The target is FMN-dependent NAD(P)H:quinone oxidoreductase 1 from Pseudomonas aeruginosa: MSRILAVHASPRGERSQSRRLAEVFLAAYREAHPQARVARREVGRVPLPAVTEAFVAAAFHPQPEQRSLAMQADLALSDQLVGELFDSDLLVISTPMYNFSVPSGLKAWIDQIVRLGVTFDFVLDNGVAQYRPLLRGKRALIVTSRGGHGFGPGGENQAMNHADPWLRTALGFIGIDEVTVVAAEGEESGGRSFEDSCDEAEQRLLALARSA

The starting binder is a 126-residue nanobody: EVQLVESGGGLVQPGGSLRLSCAASGFTNSDGMMYWVRQAPGKGLEWVATIFLDSDATYYVDSVKGRFTISRDNAKKSLYLQMNSLRAEDTAVYYCARREFGWFGGIPFAAPKDYRGQGTLVTVSS

Here is the predicted structure of the unmutated complex.
Amino acid sequence: MSRILAVHASPRGERSQSRRLAEVFLAAYREAHPQARVARREVGRVPLPAVTEAFVAAAFHPQPEQRSLAMQADLALSDQLVGELFDSDLLVISTPMYNFSVPSGLKAWIDQIVRLGVTFDFVLDNGVAQYRPLLRGKRALIVTSRGGHGFGPGGENQAMNHADPWLRTALGFIGIDEVTVVAAEGEESGGRSFEDSCDEAEQRLLALARSA
Amino acid sequence: EVQLVESGGGLVQPGGSLRLSCAASGFTNSDGMMYWVRQAPGKGLEWVATIFLDSDATYYVDSVKGRFTISRDNAKKSLYLQMNSLRAEDTAVYYCARREFGWFGGIPFAAPKDYRGQGTLVTVSS
């Protein structure tokens, strides 16, 4: 039985191409796997709080089992988000590329789930920290949309893309190393070029849903 | 050569006050937090209070709020715990400790390190 967490980062509703494409994958996946369970988390349309010093004090508490009630309240949302992630086998993230990176809501979600002693930890080896991920057995699909072109591997603008490559790094840090990226490019220009990019992305997503 | 040395413990009556000090030496990193933990006889370690080294923001376990104050002096590289309205359940060995944050230094693989002193005994008894 597959358990999917779909994280939607676009602040837009039906106009979001990354959301639409992710939902195409989810529908096809449910058709191919009728018992699959999908949980959805909105991080673009439903604001998440920024990390505060109070959050850091609670999250990095030297005795986590001894956090005060106020500190537990400060971590309550983060605990819920982490729980959603722990309950899933496949993470599907839909996000536009905004200003060469991810929307602020998705950054906030990442900040809330990177938790010492929960999603990552460290050990000292001769005084040098060795960070280790704590999540296991999870895969990720990133469905992203971009206004321009050439931001993927080998493209002329690859070096300016700090969206899906950054997500890969953050997810890898907590133990999600099996990451697939599907992108649609050219939304700013529109037209047939964009439609073809979306069709190609859609066909790839349908194939991934069937092979999963 | 990294050292945390506590002082100021002793015997005090219920309702009394003590001020604990912690001299910190050998540290070159100013990121992270300093904190106090305590260990009552036959019990595990209990976190008491934290102060952040860059902002001086403070946090306390509920049982000591309003009675204990954590503070520090950057010039003297010292950490303090002012303990007022002491109760018998505050009897413990008190340890000064430090946690350096790697990710506050901008490199996720920098070594976060934990340090703890040898402790100072506080006895609250009539």

The site spans a helical stretch of the target (Glu53 to Phe60), the following loop (His61 to Gln66), Met71, and strand residues including Phe122 and Tyr131. The binder's CDR2 lies along the helix, its framework meets the loop, and CDR3 reaches the strands. Numbering is sequential along each chain and follows no antibody scheme.

All structures and binding effects described here are computed predictions, not measurements. Each step modifies the template, meaning the best design so far, and is compared with it.

## Step 1: Y35F

In simulations of the complex, the Y35F variant binds less favorably than the template. Tyr35 in CDR1 rests against target Pro62, and without its hydroxyl the binder cannot be placed reliably. Phenylalanine keeps the ring, so this packing contact does not explain the loss. The starting design remains the template.

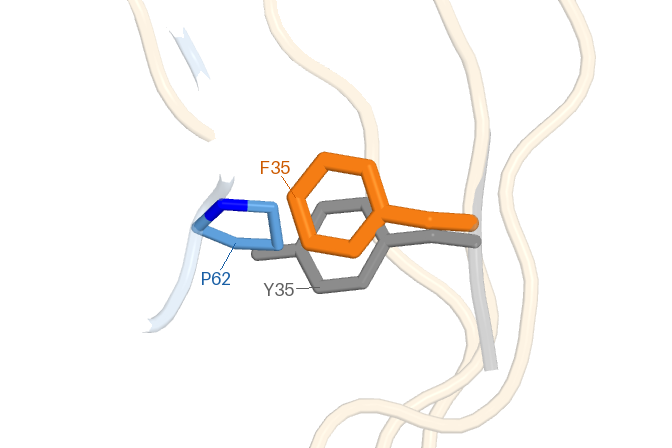
Y35F beside target Pro62, with the old side chain in gray, the new one in orange and the target in blue. Dashes in these pictures mark polar contacts in a single prediction; the text counts only contacts that most of the models share.

## Step 2: A57S

The A57S variant's predicted affinity for the target increases. In CDR2, binder Ala57 only packs against target Glu53, whereas serine forms a hydrogen bond to it. A small hydroxyl donor probably suits this carboxylate because it supplies a polar partner with little added bulk. A57S is carried forward.

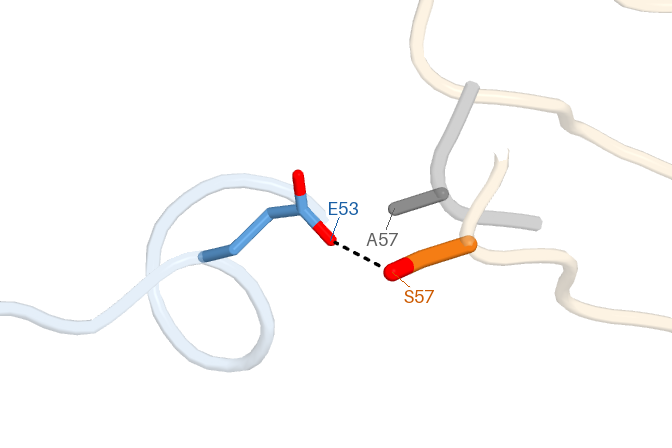
A57S next to target Glu53.

## Step 3: K113F

For K113F, the computed result is a gain in binding over the template. Lys113 in CDR3 has no stable target partner, while phenylalanine packs against target Pro62, a pairing of rings that is often favorable. The binder also shifts: its Tyr35 gains a hydrogen bond to the backbone of target Phe60, and its Phe109 leaves target Phe120. Both the new packing and the shift may contribute. K113F joins the template.

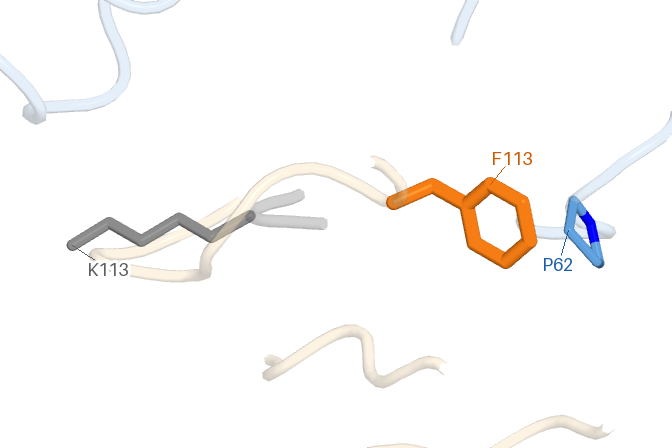
K113F with target Pro62, the old binder overlaid on the new pose.

## Step 4: A111G

With A111G, modelled binding goes down slightly. Ala111 in CDR3 makes no persistent contact in the template, and glycine only grazes target Phe122. Binder residues Pro108, Phe109 and Ala110 gain packing on target Phe60, Leu124 and Phe122, respectively, but binder Arg99 loses its hydrogen bond to the Phe60 backbone. That loss, or glycine's added flexibility, may outweigh the gains. Ala111 stays.

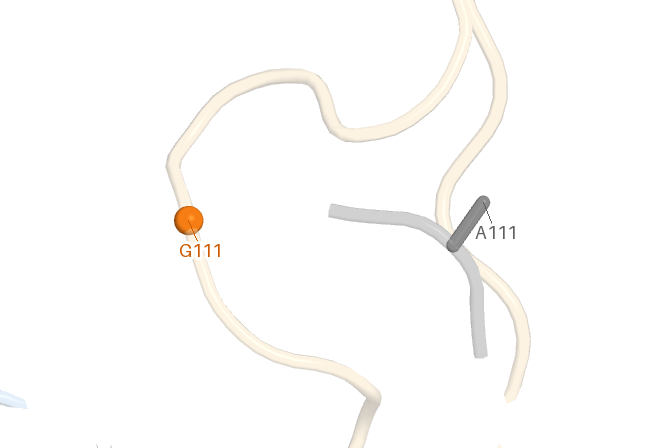
A111G, the old binder overlaid on the new pose, with no target residue near enough to draw.

## Step 5: R99I

In simulations, the R99I variant binds about as favorably as the template. Arg99 in CDR3 both packs against target Phe60 and hydrogen-bonds to its backbone; isoleucine keeps only the packing. As the pose moves, binder Tyr35 also loses its bond to that backbone. New contacts may compensate: the binder's Leu45 backbone bonds to target Gln63, and its Trp103 and Phe109 meet target Val51 and Asp121, respectively. The template is unchanged.

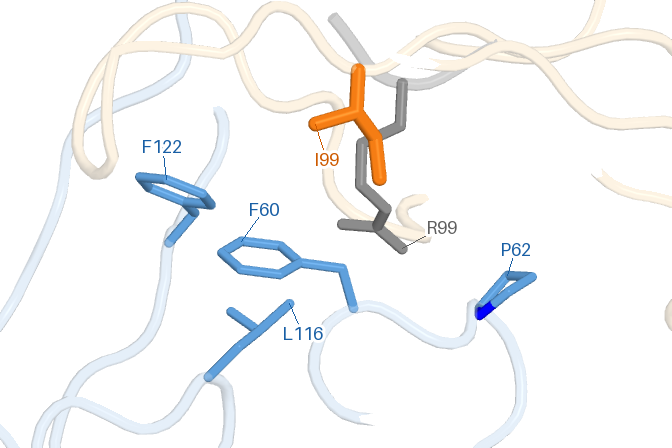
R99I among target Phe60, Pro62, Leu116 and Phe122.

## Step 6: P108F

The P108F variant's computed affinity is essentially maintained. Pro108 in CDR3 merely brushes target Ala129 and Tyr131, whereas phenylalanine lies against target Val56 and Phe60. Binder Phe109 picks up target Ala129 and binder Ala110 picks up target Leu116 and Asp121, but binder Phe101 loses target Val56. The loop appears to trade one hydrophobic arrangement for a comparable one, and the substitution is not adopted.

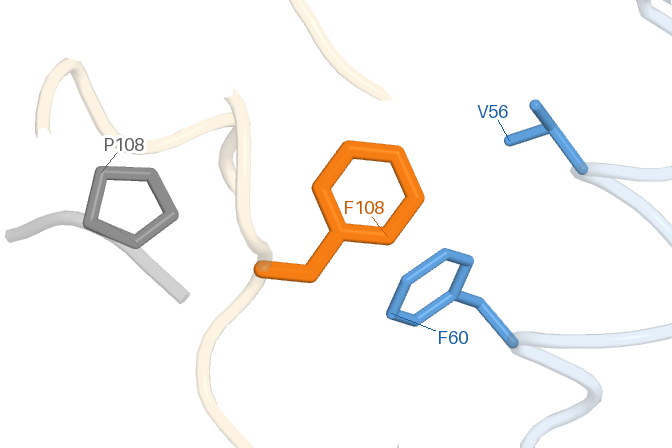
P108F with target Val56 and Phe60, the old binder overlaid on the new pose.

## Step 7: F52Y/D54N/R99M

For F52Y/D54N/R99M, the predicted result is a large loss of binding relative to the template. Binder Phe52 normally sits on target Glu53, Val56 and Ala57, binder Asp54 has no lasting contact, and binder Arg99 engages target Phe60. The variant adds a hydroxyl to a packed ring and removes two charges, along with the arginine's hydrogen-bond donors. It yields no dependable pose, and this step cannot separate the three effects. All three substitutions are dropped.

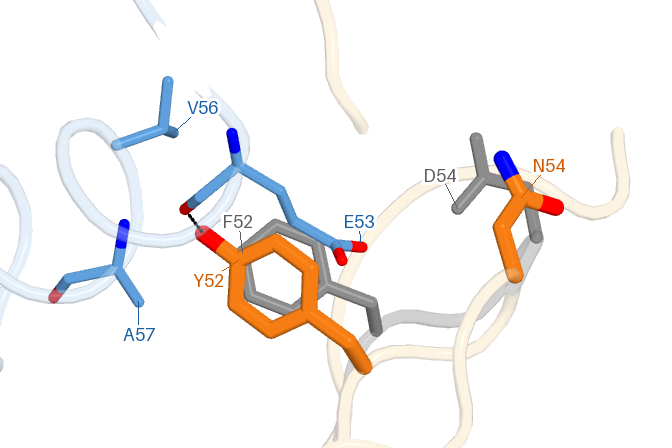
F52Y and D54N with target Glu53, Val56 and Ala57.

## Step 8: F101V/F104M/F113V

With F101V/F104M/F113V, predicted binding stays about level. In CDR3, the shorter valines give up the contacts of Phe101 with target Val56 and of Phe113 with target Pro62. Binder residue 104 moves from target Val51 and Phe60 to target Tyr131, where methionine packs and forms a backbone hydrogen bond.

In the shifted pose, binder Tyr35 loses its bond to the target Phe60 backbone. However, binder Tyr59 bonds to target Glu53 and the Ala54 backbone, and binder Arg99 to the target His61 backbone. These polar gains plausibly offset the lost aromatic packing. The template is retained.

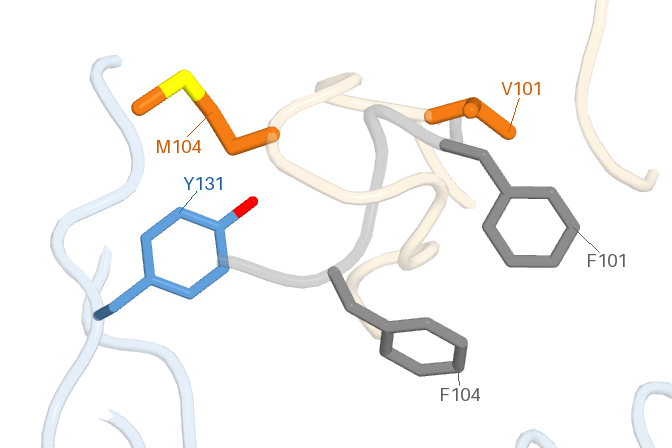
F104M and F101V with target Tyr131, the old binder overlaid on the new pose.

## Step 9: S57D

In simulations, the S57D variant binds far less favorably than the template. Binder Ser57 hydrogen-bonds to target Glu53, and aspartate would replace that donor with a negative charge facing another. Repulsion is a likely cause, although the variant gives no trustworthy pose to inspect. Ser57 is kept.

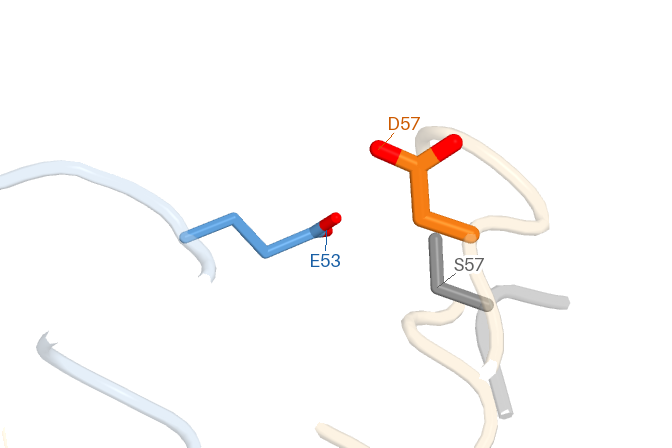
S57D next to target Glu53.

## Step 10: S57R/I107L/P112Y

The S57R/I107L/P112Y variant's expected affinity decreases sharply. In the template, binder Ser57 bonds to target Glu53, the backbone of binder Ile107 bonds to target Tyr131, and binder Pro112 rests on target Phe122. The variant has no well-defined placement. Arginine may be too large despite its complementary charge, or replacing proline may reshape CDR3, but no single substitution can be blamed. None is carried forward.

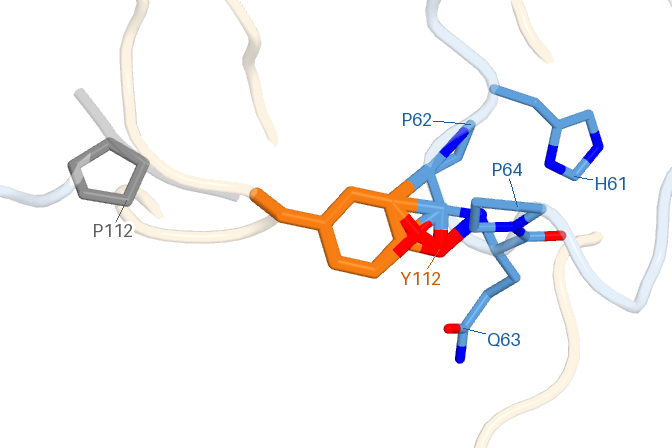
P112Y with target His61, Pro62, Gln63 and Pro64, the old binder overlaid on the new pose.

## Step 11: Y35F/R99I/P108F

For Y35F/R99I/P108F, the modelled result is a gain in binding over the template. Binder positions 35 and 99 both give up hydrogen bonds to the target Phe60 backbone, while Phe35 still packs against target Pro62 and Ile99 against Phe60. The pose shifts, and binder Phe108 makes only glancing contact with target Val114 and Phe120.

Individually, R99I and P108F are predicted to be neutral and Y35F unfavorable, though the latter is assessed on the starting design. The benefit therefore seems to depend on context, perhaps because positions 35 and 99 work well as a nonpolar pair. All three substitutions enter the template.

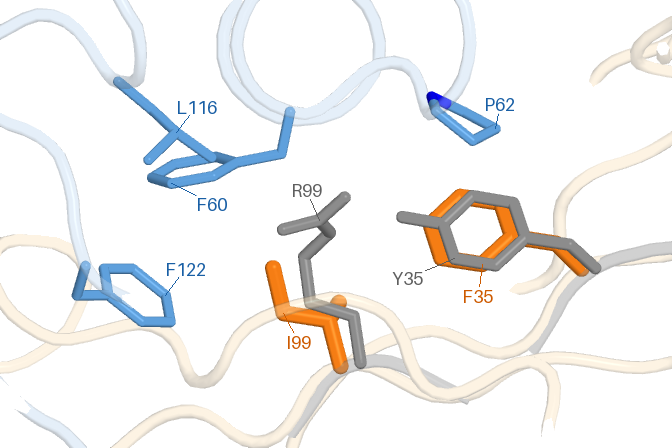
R99I and Y35F among target Phe60, Pro62, Leu116 and Phe122.

## Step 12: M33W/F108W/F109L

With M33W/F108W/F109L, computed binding goes down steeply. In the template, Met33 in CDR1 lies on target Val56 and Phe60, binder Phe108 skims target Val114 and Phe120, and binder Phe109 contacts target Tyr131 and Phe173. The variant cannot be positioned with confidence. Two bulky tryptophans might overcrowd the interface, but their effects are not isolated. The template stands.

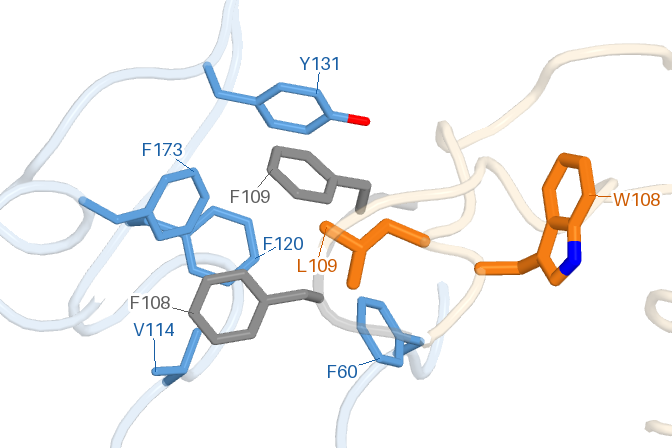
F109L and F108W with target Phe60, Val114, Phe120, Tyr131 and Phe173.

## Step 13: F109L

In simulations, the F109L variant binds about as well as the template. Binder residue 109 exchanges target Tyr131 and Phe173 for Phe122 as the pose moves. Binder Ile107 gains packing on target Phe60 and a backbone hydrogen bond to Tyr131, and binder Phe108 reaches target Leu124. Meanwhile, binder Phe101, Ala110 and Pro112 lose target Val56, Phe60 and Phe122, respectively.

CDR3 thus seems able to accommodate leucine, which points to the tryptophans, or the combination, as the problem in step 12. Phe109 remains in the template.

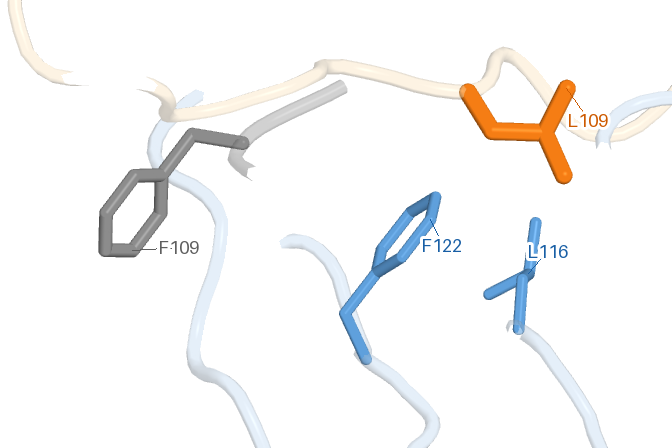
F109L with target Leu116 and Phe122, the old binder overlaid on the new pose.

## Step 14: M33D

The M33D variant's predicted affinity decreases greatly. Binder Met33 covers the nonpolar side chains of target Val56 and Phe60, and with aspartate no reliable pose emerges. A short, charged side chain would probably lose that packing and be costly to remove from water. Met33 is retained.

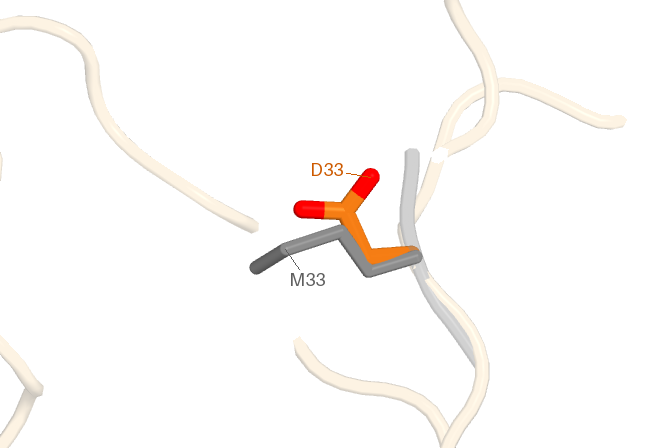
M33D, the old binder overlaid on the new pose, with no target residue near enough to draw.

## Step 15: F52Y

For F52Y, the computed result is a large loss of binding relative to the template. Binder Phe52 fits against target Glu53, Val56 and Ala57, and the tyrosine variant finds no convincing placement. The helix face may offer neither room nor a partner for the hydroxyl. This could also account for step 7, although the template there differs. The substitution is discarded.

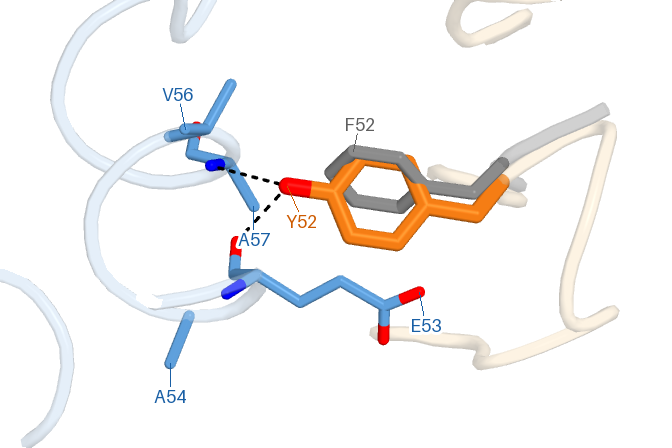
F52Y with target Glu53, Ala54, Val56 and Ala57.

## The final design

The best design carries Y35F/A57S/R99I/P108F/K113F: EVQLVESGGGLVQPGGSLRLSCAASGFTNSDGMMFWVRQAPGKGLEWVATIFLDSDSTYYVDSVKGRFTISRDNAKKSLYLQMNSLRAEDTAVYYCARIEFGWFGGIFFAAPFDYRGQGTLVTVSS

It is predicted to bind far better than the starting nanobody, with moderate confidence in the modelled interface.

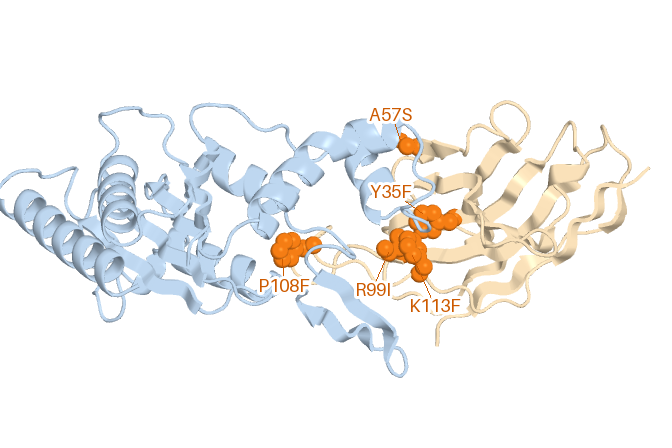
The final complex, with the target in pale blue, the binder in pale orange and side chains that differ from the start as orange spheres.

## What the target favors

The predictions favor nonpolar coverage of target Val56, Phe60 and Pro62. Binder Met33, Phe52, Ile99, Phe101, Ile107 and Ala110 cover the helix, while the rings of Phe35 and Phe113 meet the proline. Phe35 and Ile99 show a benefit only when introduced together with Phe108.

Target Glu53 is best served by small hydrogen-bond donors, here binder Ser55 and Ser57. The binder's framework residues Leu45 and Trp47 hold target Gln66 through backbone bonds, and its Trp47 and Tyr59 pack against target Met71, though these positions are never varied. Toward the strands, hydrophobic CDR3 residues such as Phe109 and Pro112 complete the interface, and leucine is tolerated at 109.

The predictions argue against aspartate at binder positions 33 and 57, tyrosine at 52 and, mildly, glycine at 111. Combinations that add bulk at 33 and 108, or at 57 and 112, are also disfavored.